# Side-chain changes at the interface of a nanobody and an S4 domain

A loop glutamate, lying just beyond a helix and met by both CDR1 and CDR2 of the starting nanobody, marked the binding site on the target, an RNA-binding S4 domain-containing protein from the Terrabacteria group. All structures and effects on binding described here were computed, and are best read as plausible estimates rather than measurements.

Target sequence: MTVPIRDESIRLGQFLKLANMIDSGAEAKMVIADGEVTVNGEVELRRGRQLRVGDIVTVGGVSVTVATE

Starting nanobody: EVQLVESGGGVVQPGGSLRLSCAASGFTISEHMMYWYRQAAGIERELIASILLRGFTIYVDSVKGRFTISRDNSENTMYLQMNSLRAEDTGLYYCASRNPRTRRPENDFAYWGQGTLVTVSS

The predicted pose of the binder on its target:
Amino acid sequence: MTVPIRDESIRLGQFLKLANMIDSGAEAKMVIADGEVTVNGEVELRRGRQLRVGDIVTVGGVSVTVATE
Amino acid sequence: EVQLVESGGGVVQPGGSLRLSCAASGFTISEHMMYWYRQAAGIERELIASILLRGFTIYVDSVKGRFTISRDNSENTMYLQMNSLRAEDTGLYYCASRNPRTRRPENDFAYWGQGTLVTVSS
Repeated sequence: MTVPIRDESIRLGQFLKLANMIDSGAEAKMVIADGEVTVNGEVELRRGRQLRVGDIVTVGGVSVTVATE
Repeated sequence: EVQLVESGGGVVQPGGSLRLSCAASGFTISEHMMYWYRQAAGIERELIASILLRGFTIYVDSVKGRFTISRDNSENTMYLQMNSLRAEDTGLYYCASRNPRTRRPENDFAYWGQGTLVTVSS
């Protein structure tokens, strides 16, 4: 599964909402802080982590790859 | 000792409903991410739904709107309510758990159940 981004990069918290993996920024903050999100197989605790095309984000066993439009 | 025991599988007609249970012992289910997977014959096990520590739910597109994952912390049990069942939903349904505090980023599930069979017959 892939989700396109408009810019060169996007912050992890914004991407979770863009990809419909969560419903709000408040949810994104909580699930990230709880260690429930991985980027490229590693737990990411920073909501502001910059994601680029090719990065893989996983929450709850669902993986989404960042892609170009 | 940690165990997960699935139950509630059976034979149903297309359009029917089933409710699966995943009873956990040896750990508190609200401290783990919990998952439902299914496996049809000749196909790899696929994720269908998960419930996160704070109760947020995640579904794959093929079941969204038809299936509802939930948990009852007082019974230490997770459920999967399956509505509008289709022939392609036939398979073995497994629950799994993962403790996110171990920071294991891969498919390192702590525990799996043995599965409960769901058959949707036309």

Numbering ran sequentially along each chain, without an antibody scheme. Besides that glutamate, E36, the site included the target's helical residues E27, M30, V31 and D34, and a turn in which V59 and V62 flanked G60 and G61. Each mutant was made from the best nanobody so far, the incumbent, and ranked against it.

## CDR2 and the CDR3 margin

The first change was I58K, at a CDR2 isoleucine that rested against target V59 and V62. Carrying it, the binder was predicted to attach far less firmly. No reliable pose emerged, probably because a charged amine is costly to bury between valines.

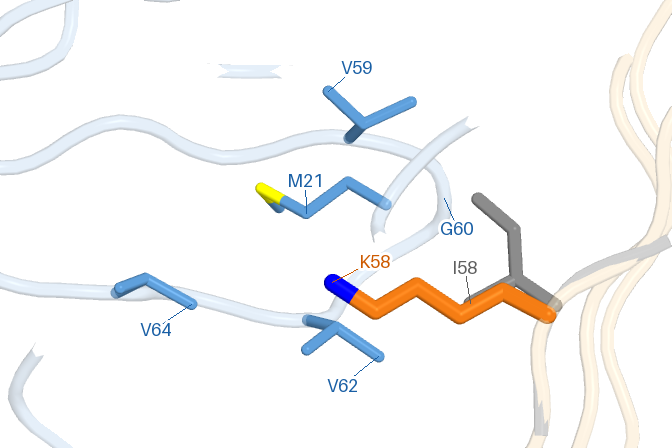
I58K laid onto the earlier pose, with the old side chain gray, the new one orange and target M21, V59, G60, V62 and V64 blue. In every panel, a dashed line is a polar contact in that particular model; the discussion ignores those that don't recur across predictions.

L53Y replaced a CDR2 leucine that lay against target E36 and hydrogen-bonded to it through the backbone. The change made predicted binding much weaker. The mutant could not be placed with confidence; the larger ring may have crowded the backbone's approach to E36.

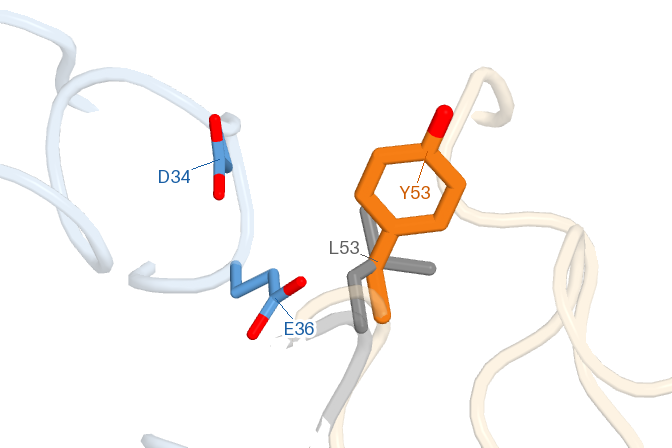
L53Y beside target D34 and E36.

P105R altered a CDR3 proline that only grazed target G41. Its computed effect was to raise affinity, and the mutant became the incumbent. The pose shifted and R105 formed a salt bridge with target E42. Either that pairing or release from proline's backbone constraint could have helped.

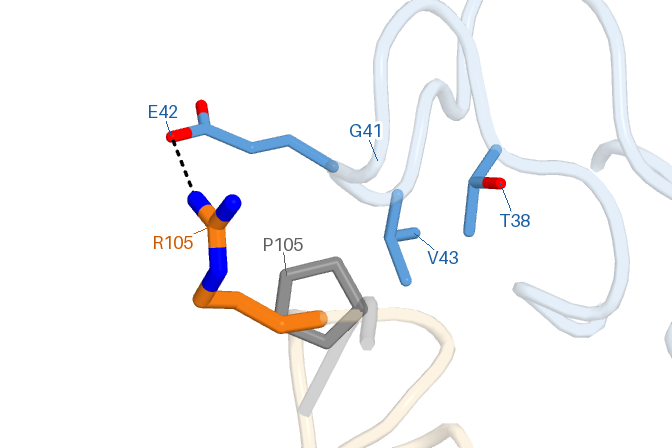
P105R with target T38, G41, E42 and V43.

L52R and R54N were introduced together in CDR2, where L52 contacted target V31 and E36, and R54 lay along M30 while pairing with D34. Against the target, this mutant was predicted to perform far worse than the incumbent. It had no dependable pose. A buried charge and a missing salt bridge were both plausible causes, but could not be separated.

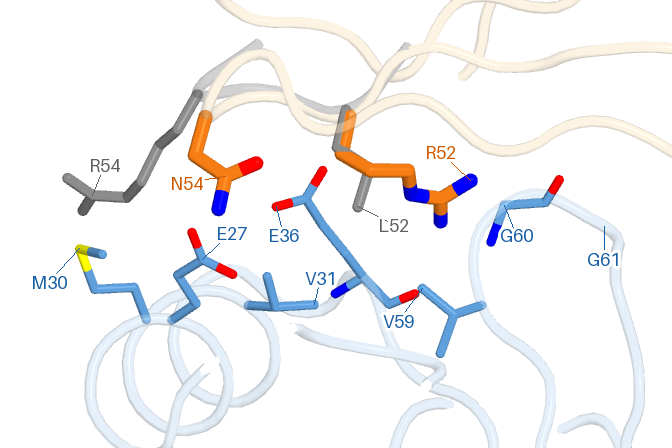
L52R and R54N laid onto the earlier pose, with target E27, M30, V31, E36 and V59 to G61.

I58K was then made in the P105R background, where the isoleucine still met target V59 and V62. After this change, the expected affinity was much lower. The pose was again uncertain, suggesting that the altered CDR3 could not offset a charge on this hydrophobic patch.

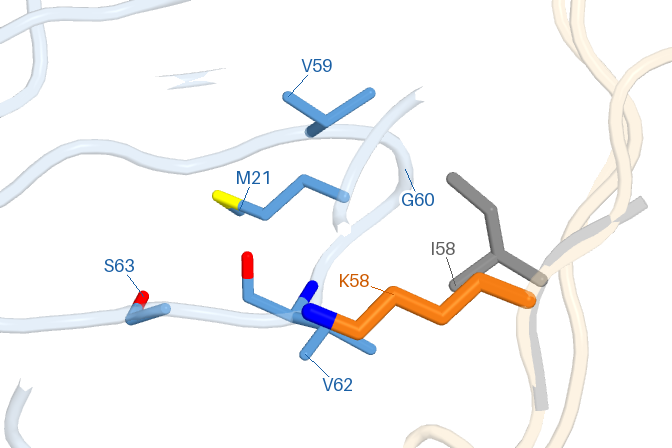
I58K laid onto the earlier pose, near target M21, V59, G60, V62 and S63.

## Arginines facing target V43 and the helix

R104N replaced a CDR3 arginine that hydrogen-bonded to the backbone of target V43 through both its main chain and its side chain. Placed in the incumbent, it shifted modelled binding unfavorably. The binder moved and N104 kept no lasting contact, perhaps because asparagine could not reproduce the long arginine's hydrogen bonding.

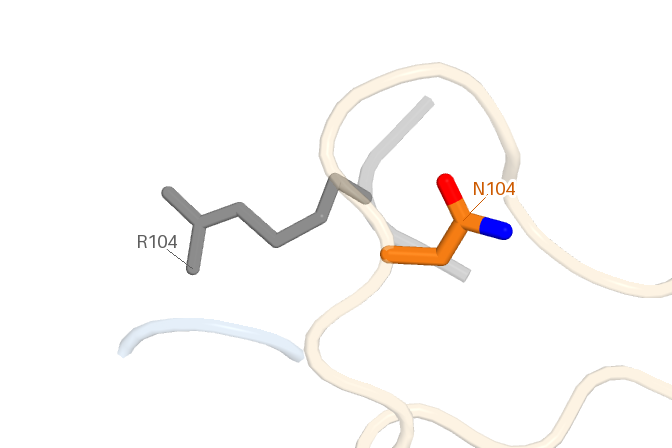
R104N, with the old binder laid onto the new pose and no target residue close enough to draw.

R54K exchanged the CDR2 arginine on target M30 and D34 for another cation. With lysine there, the binder was expected to hold less firmly. In a shifted pose, K54 hydrogen-bonded to target N20 and touched I22 and D23, while binder R98 met M30. Positive charge alone apparently did not replace the flat guanidinium group, which pairs well with a carboxylate.

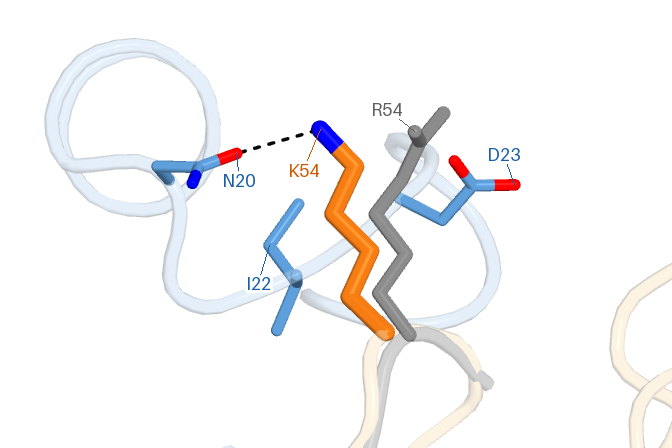
R54K near target N20, I22 and D23, with the old binder laid onto the new pose.

R104E reversed the charge of the arginine bonded to the target's V43 backbone. This made computed binding weaker. E104 had no stable partner, the pose moved, and binder R98 again reached target M30. Since neutral asparagine also fell short, loss of the arginine seemed a likelier cause than the negative charge alone.

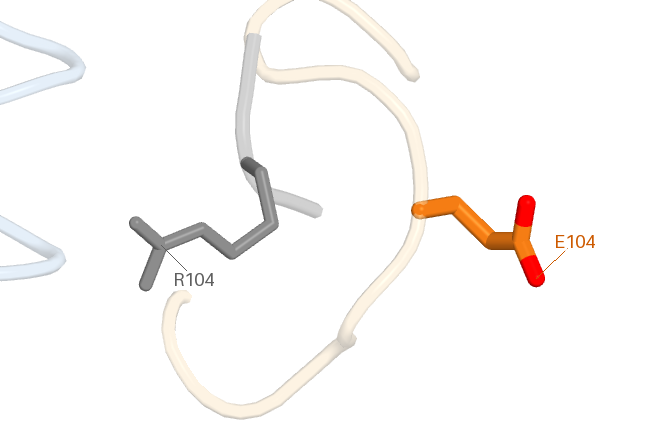
R104E, with the old binder laid onto the new pose and no target residue within drawing range.

## CDR1 and CDR3 along the target loops

M33S shortened a CDR1 methionine that leaned on target E36. Its effect on this binder was a rise in predicted affinity, and it joined P105R in the incumbent. S33 hydrogen-bonded to E36, binder P100 settled against the same glutamate, and binder R101 formed a salt bridge with target D34. The small hydroxyl probably suited the carboxylate while leaving room for CDR3.

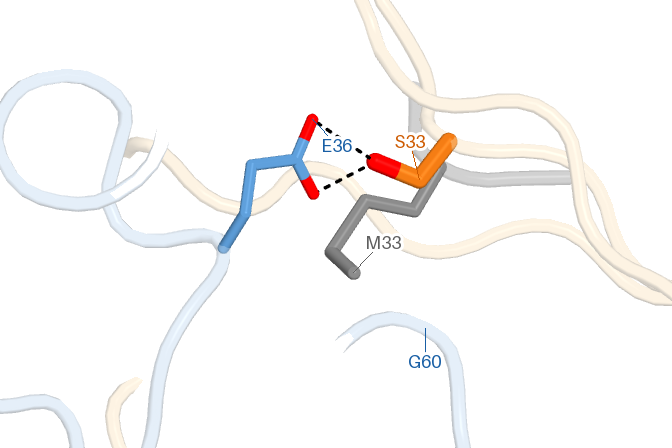
M33S with target E36 and G60.

R103P changed a CDR3 arginine in only glancing contact with target V43. The mutant performed worse than the incumbent in the predictions. P103 made no persistent contact, although binder R98 gained a hydrogen bond to the backbone of target G35. Proline may have constrained the loop awkwardly beside R104.

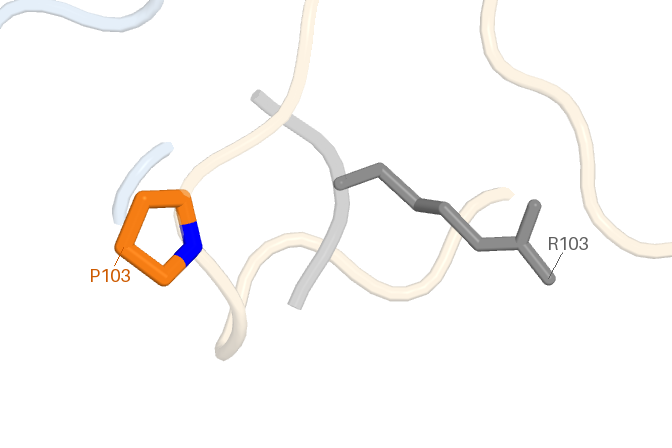
R103P, with the old binder laid onto the new pose and no target residue near enough to show.

E106K replaced a CDR3 glutamate that nestled against target T38, G41 and T58 and shared a main-chain hydrogen bond with G41. Afterwards, the modelled affinity was lower. K106 merely brushed G41, and binder R104 lost its main-chain bond to target V43. The longer, positive side chain seemingly fitted this surface poorly and loosened the neighboring stretch of loop.

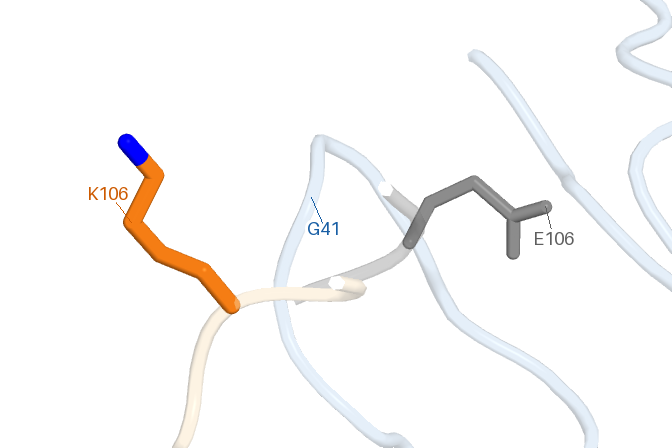
E106K near target G41, with the old binder laid onto the new pose.

Y35T removed the CDR1 ring that covered target G60. Introduced into the incumbent, it shifted predicted binding sharply for the worse. T35 made no sustained contact, and the binder's framework residue L47 parted from target V62. Glycine leaves its backbone exposed to a flat ring, and threonine was probably too short to reach it.

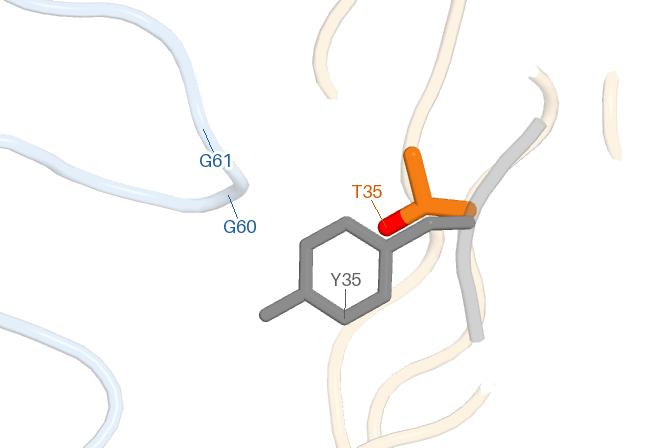
Y35T with target G60 and G61.

R103Q returned to the arginine that skimmed target V43. Carrying glutamine, the binder was predicted to attach about as firmly, and the incumbent was retained. Q103 remained marginal; binder R98 gained a bond to the target's G35 backbone, while binder R101 lost its salt bridge to D34. The charge at position 103 appeared dispensable.

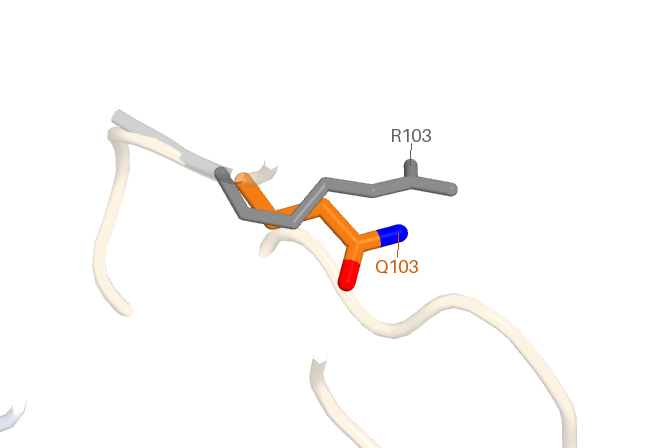
R103Q, with no target residue close enough to draw.

## CDR2 at the glycine turn and the helix

S50I and L53I were combined in CDR2. S50 sat against target G60 and hydrogen-bonded to its backbone, while L53 touched target D34 and bonded through its own backbone to E36. The pair made expected binding far weaker. No trustworthy pose was obtained. Losing the hydroxyl, or adding a branch near the backbone at either position, might have been responsible, but neither change was tested alone.

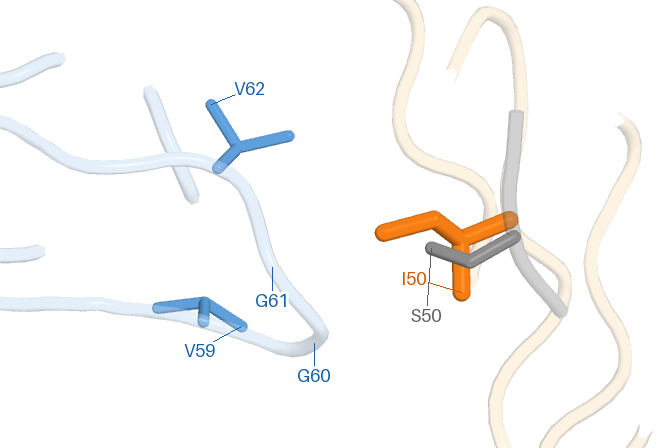
S50I with target V59, G60, G61 and V62.

F56H altered the CDR2 phenylalanine lying across target E27, M30 and V31. It left computed affinity essentially unchanged and was not carried forward. H56 contacted only E27, which suggested that the ring's hydrophobic contacts with the helix contributed little.

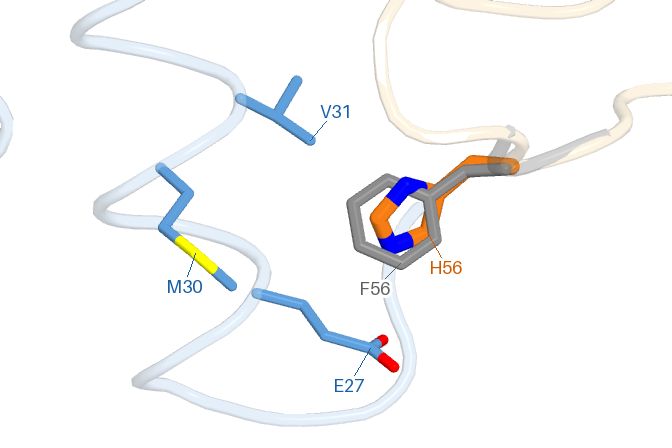
F56H with target E27, M30 and V31.

## The surfaces around target G41 and E36

R103A and E106Q were made together, at the arginine bordering target V43 and the glutamate seated on T38, G41 and T58. Against the target, this mutant was predicted to outperform the incumbent, which it replaced. A103 still grazed V43, and Q106 kept the same packing and the main-chain bond to G41, so the contacts did not explain the gain. A neutral amide may suit this acidic target, but neither change could be credited separately.

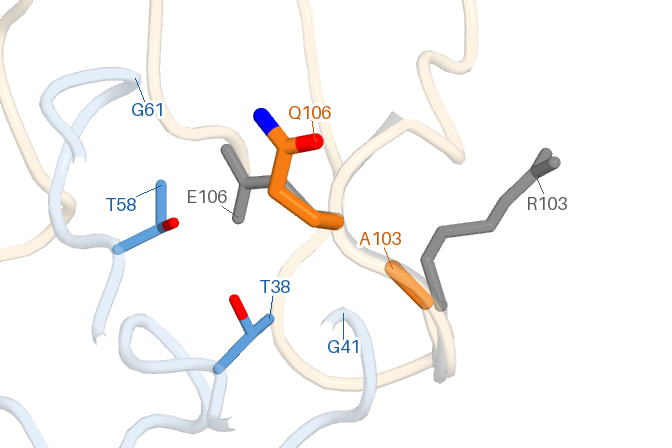
E106Q and R103A with target T38, G41, T58 and G61.

S33H replaced the CDR1 serine hydrogen-bonded to target E36. After the change, predicted affinity was much lower. H33 pressed against E36 and bonded instead to the backbone of target D34, while binder P100 lost contact with target G35 and E36. Like methionine, histidine probably took up space that CDR3 needed.

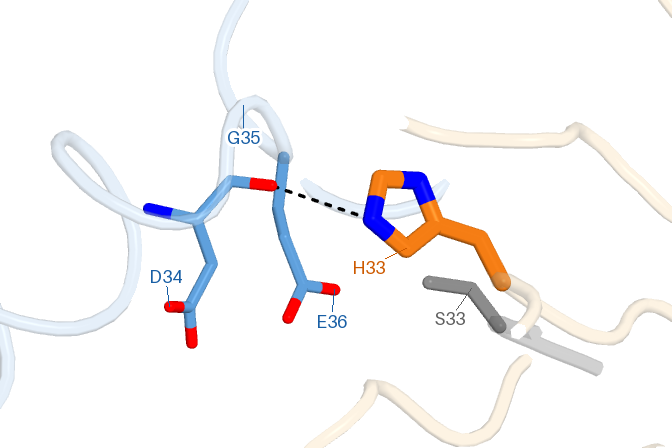
S33H with target D34, G35 and E36.

## The interface as a whole

The best design carried M33S, R103A, P105R and E106Q. It ranked far above the starting nanobody in predicted binding, and its interface was modelled with confidence.

Final nanobody: EVQLVESGGGVVQPGGSLRLSCAASGFTISEHSMYWYRQAAGIERELIASILLRGFTIYVDSVKGRFTISRDNSENTMYLQMNSLRAEDTGLYYCASRNPRTARRQNDFAYWGQGTLVTVSS

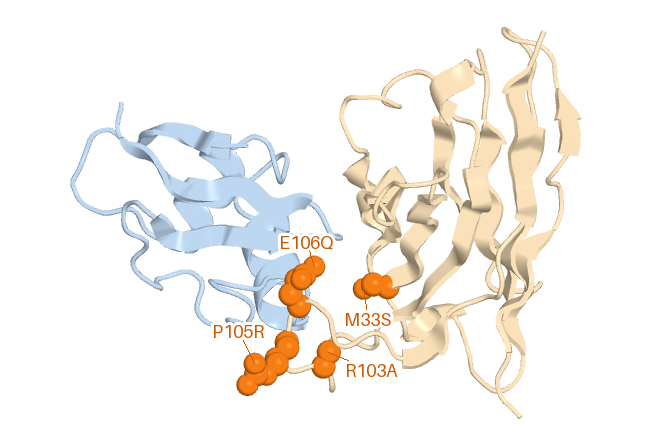
The final complex, with the target pale blue, the binder pale orange and side chains that differ from the start as orange spheres.

At target E36, the predictions favored a small hydrogen-bond donor at binder position 33, with L52, L53 and P100 close around the glutamate. At the glycine turn they favored aromatic Y35 over target G60 and hydrophobic I58 against the flanking valines, accompanied by L47 and the small, polar S50. The evidence for L52 and S50 came only from paired changes. On the helix, arginine was preferred to lysine at binder position 54, whereas position 56 accepted phenylalanine or histidine.

In CDR3, the predictions favored main-chain pairing of R104 and Q106 with target V43 and G41. Arginine was preferred to proline at 105, although its salt bridge was not among the final contacts, and position 103 needed no charge. The substitutions they disfavored were bulky residues at 33, threonine at 35, tyrosine at 53, lysine at 54, 58 or 106, proline at 103, and asparagine or glutamate at 104.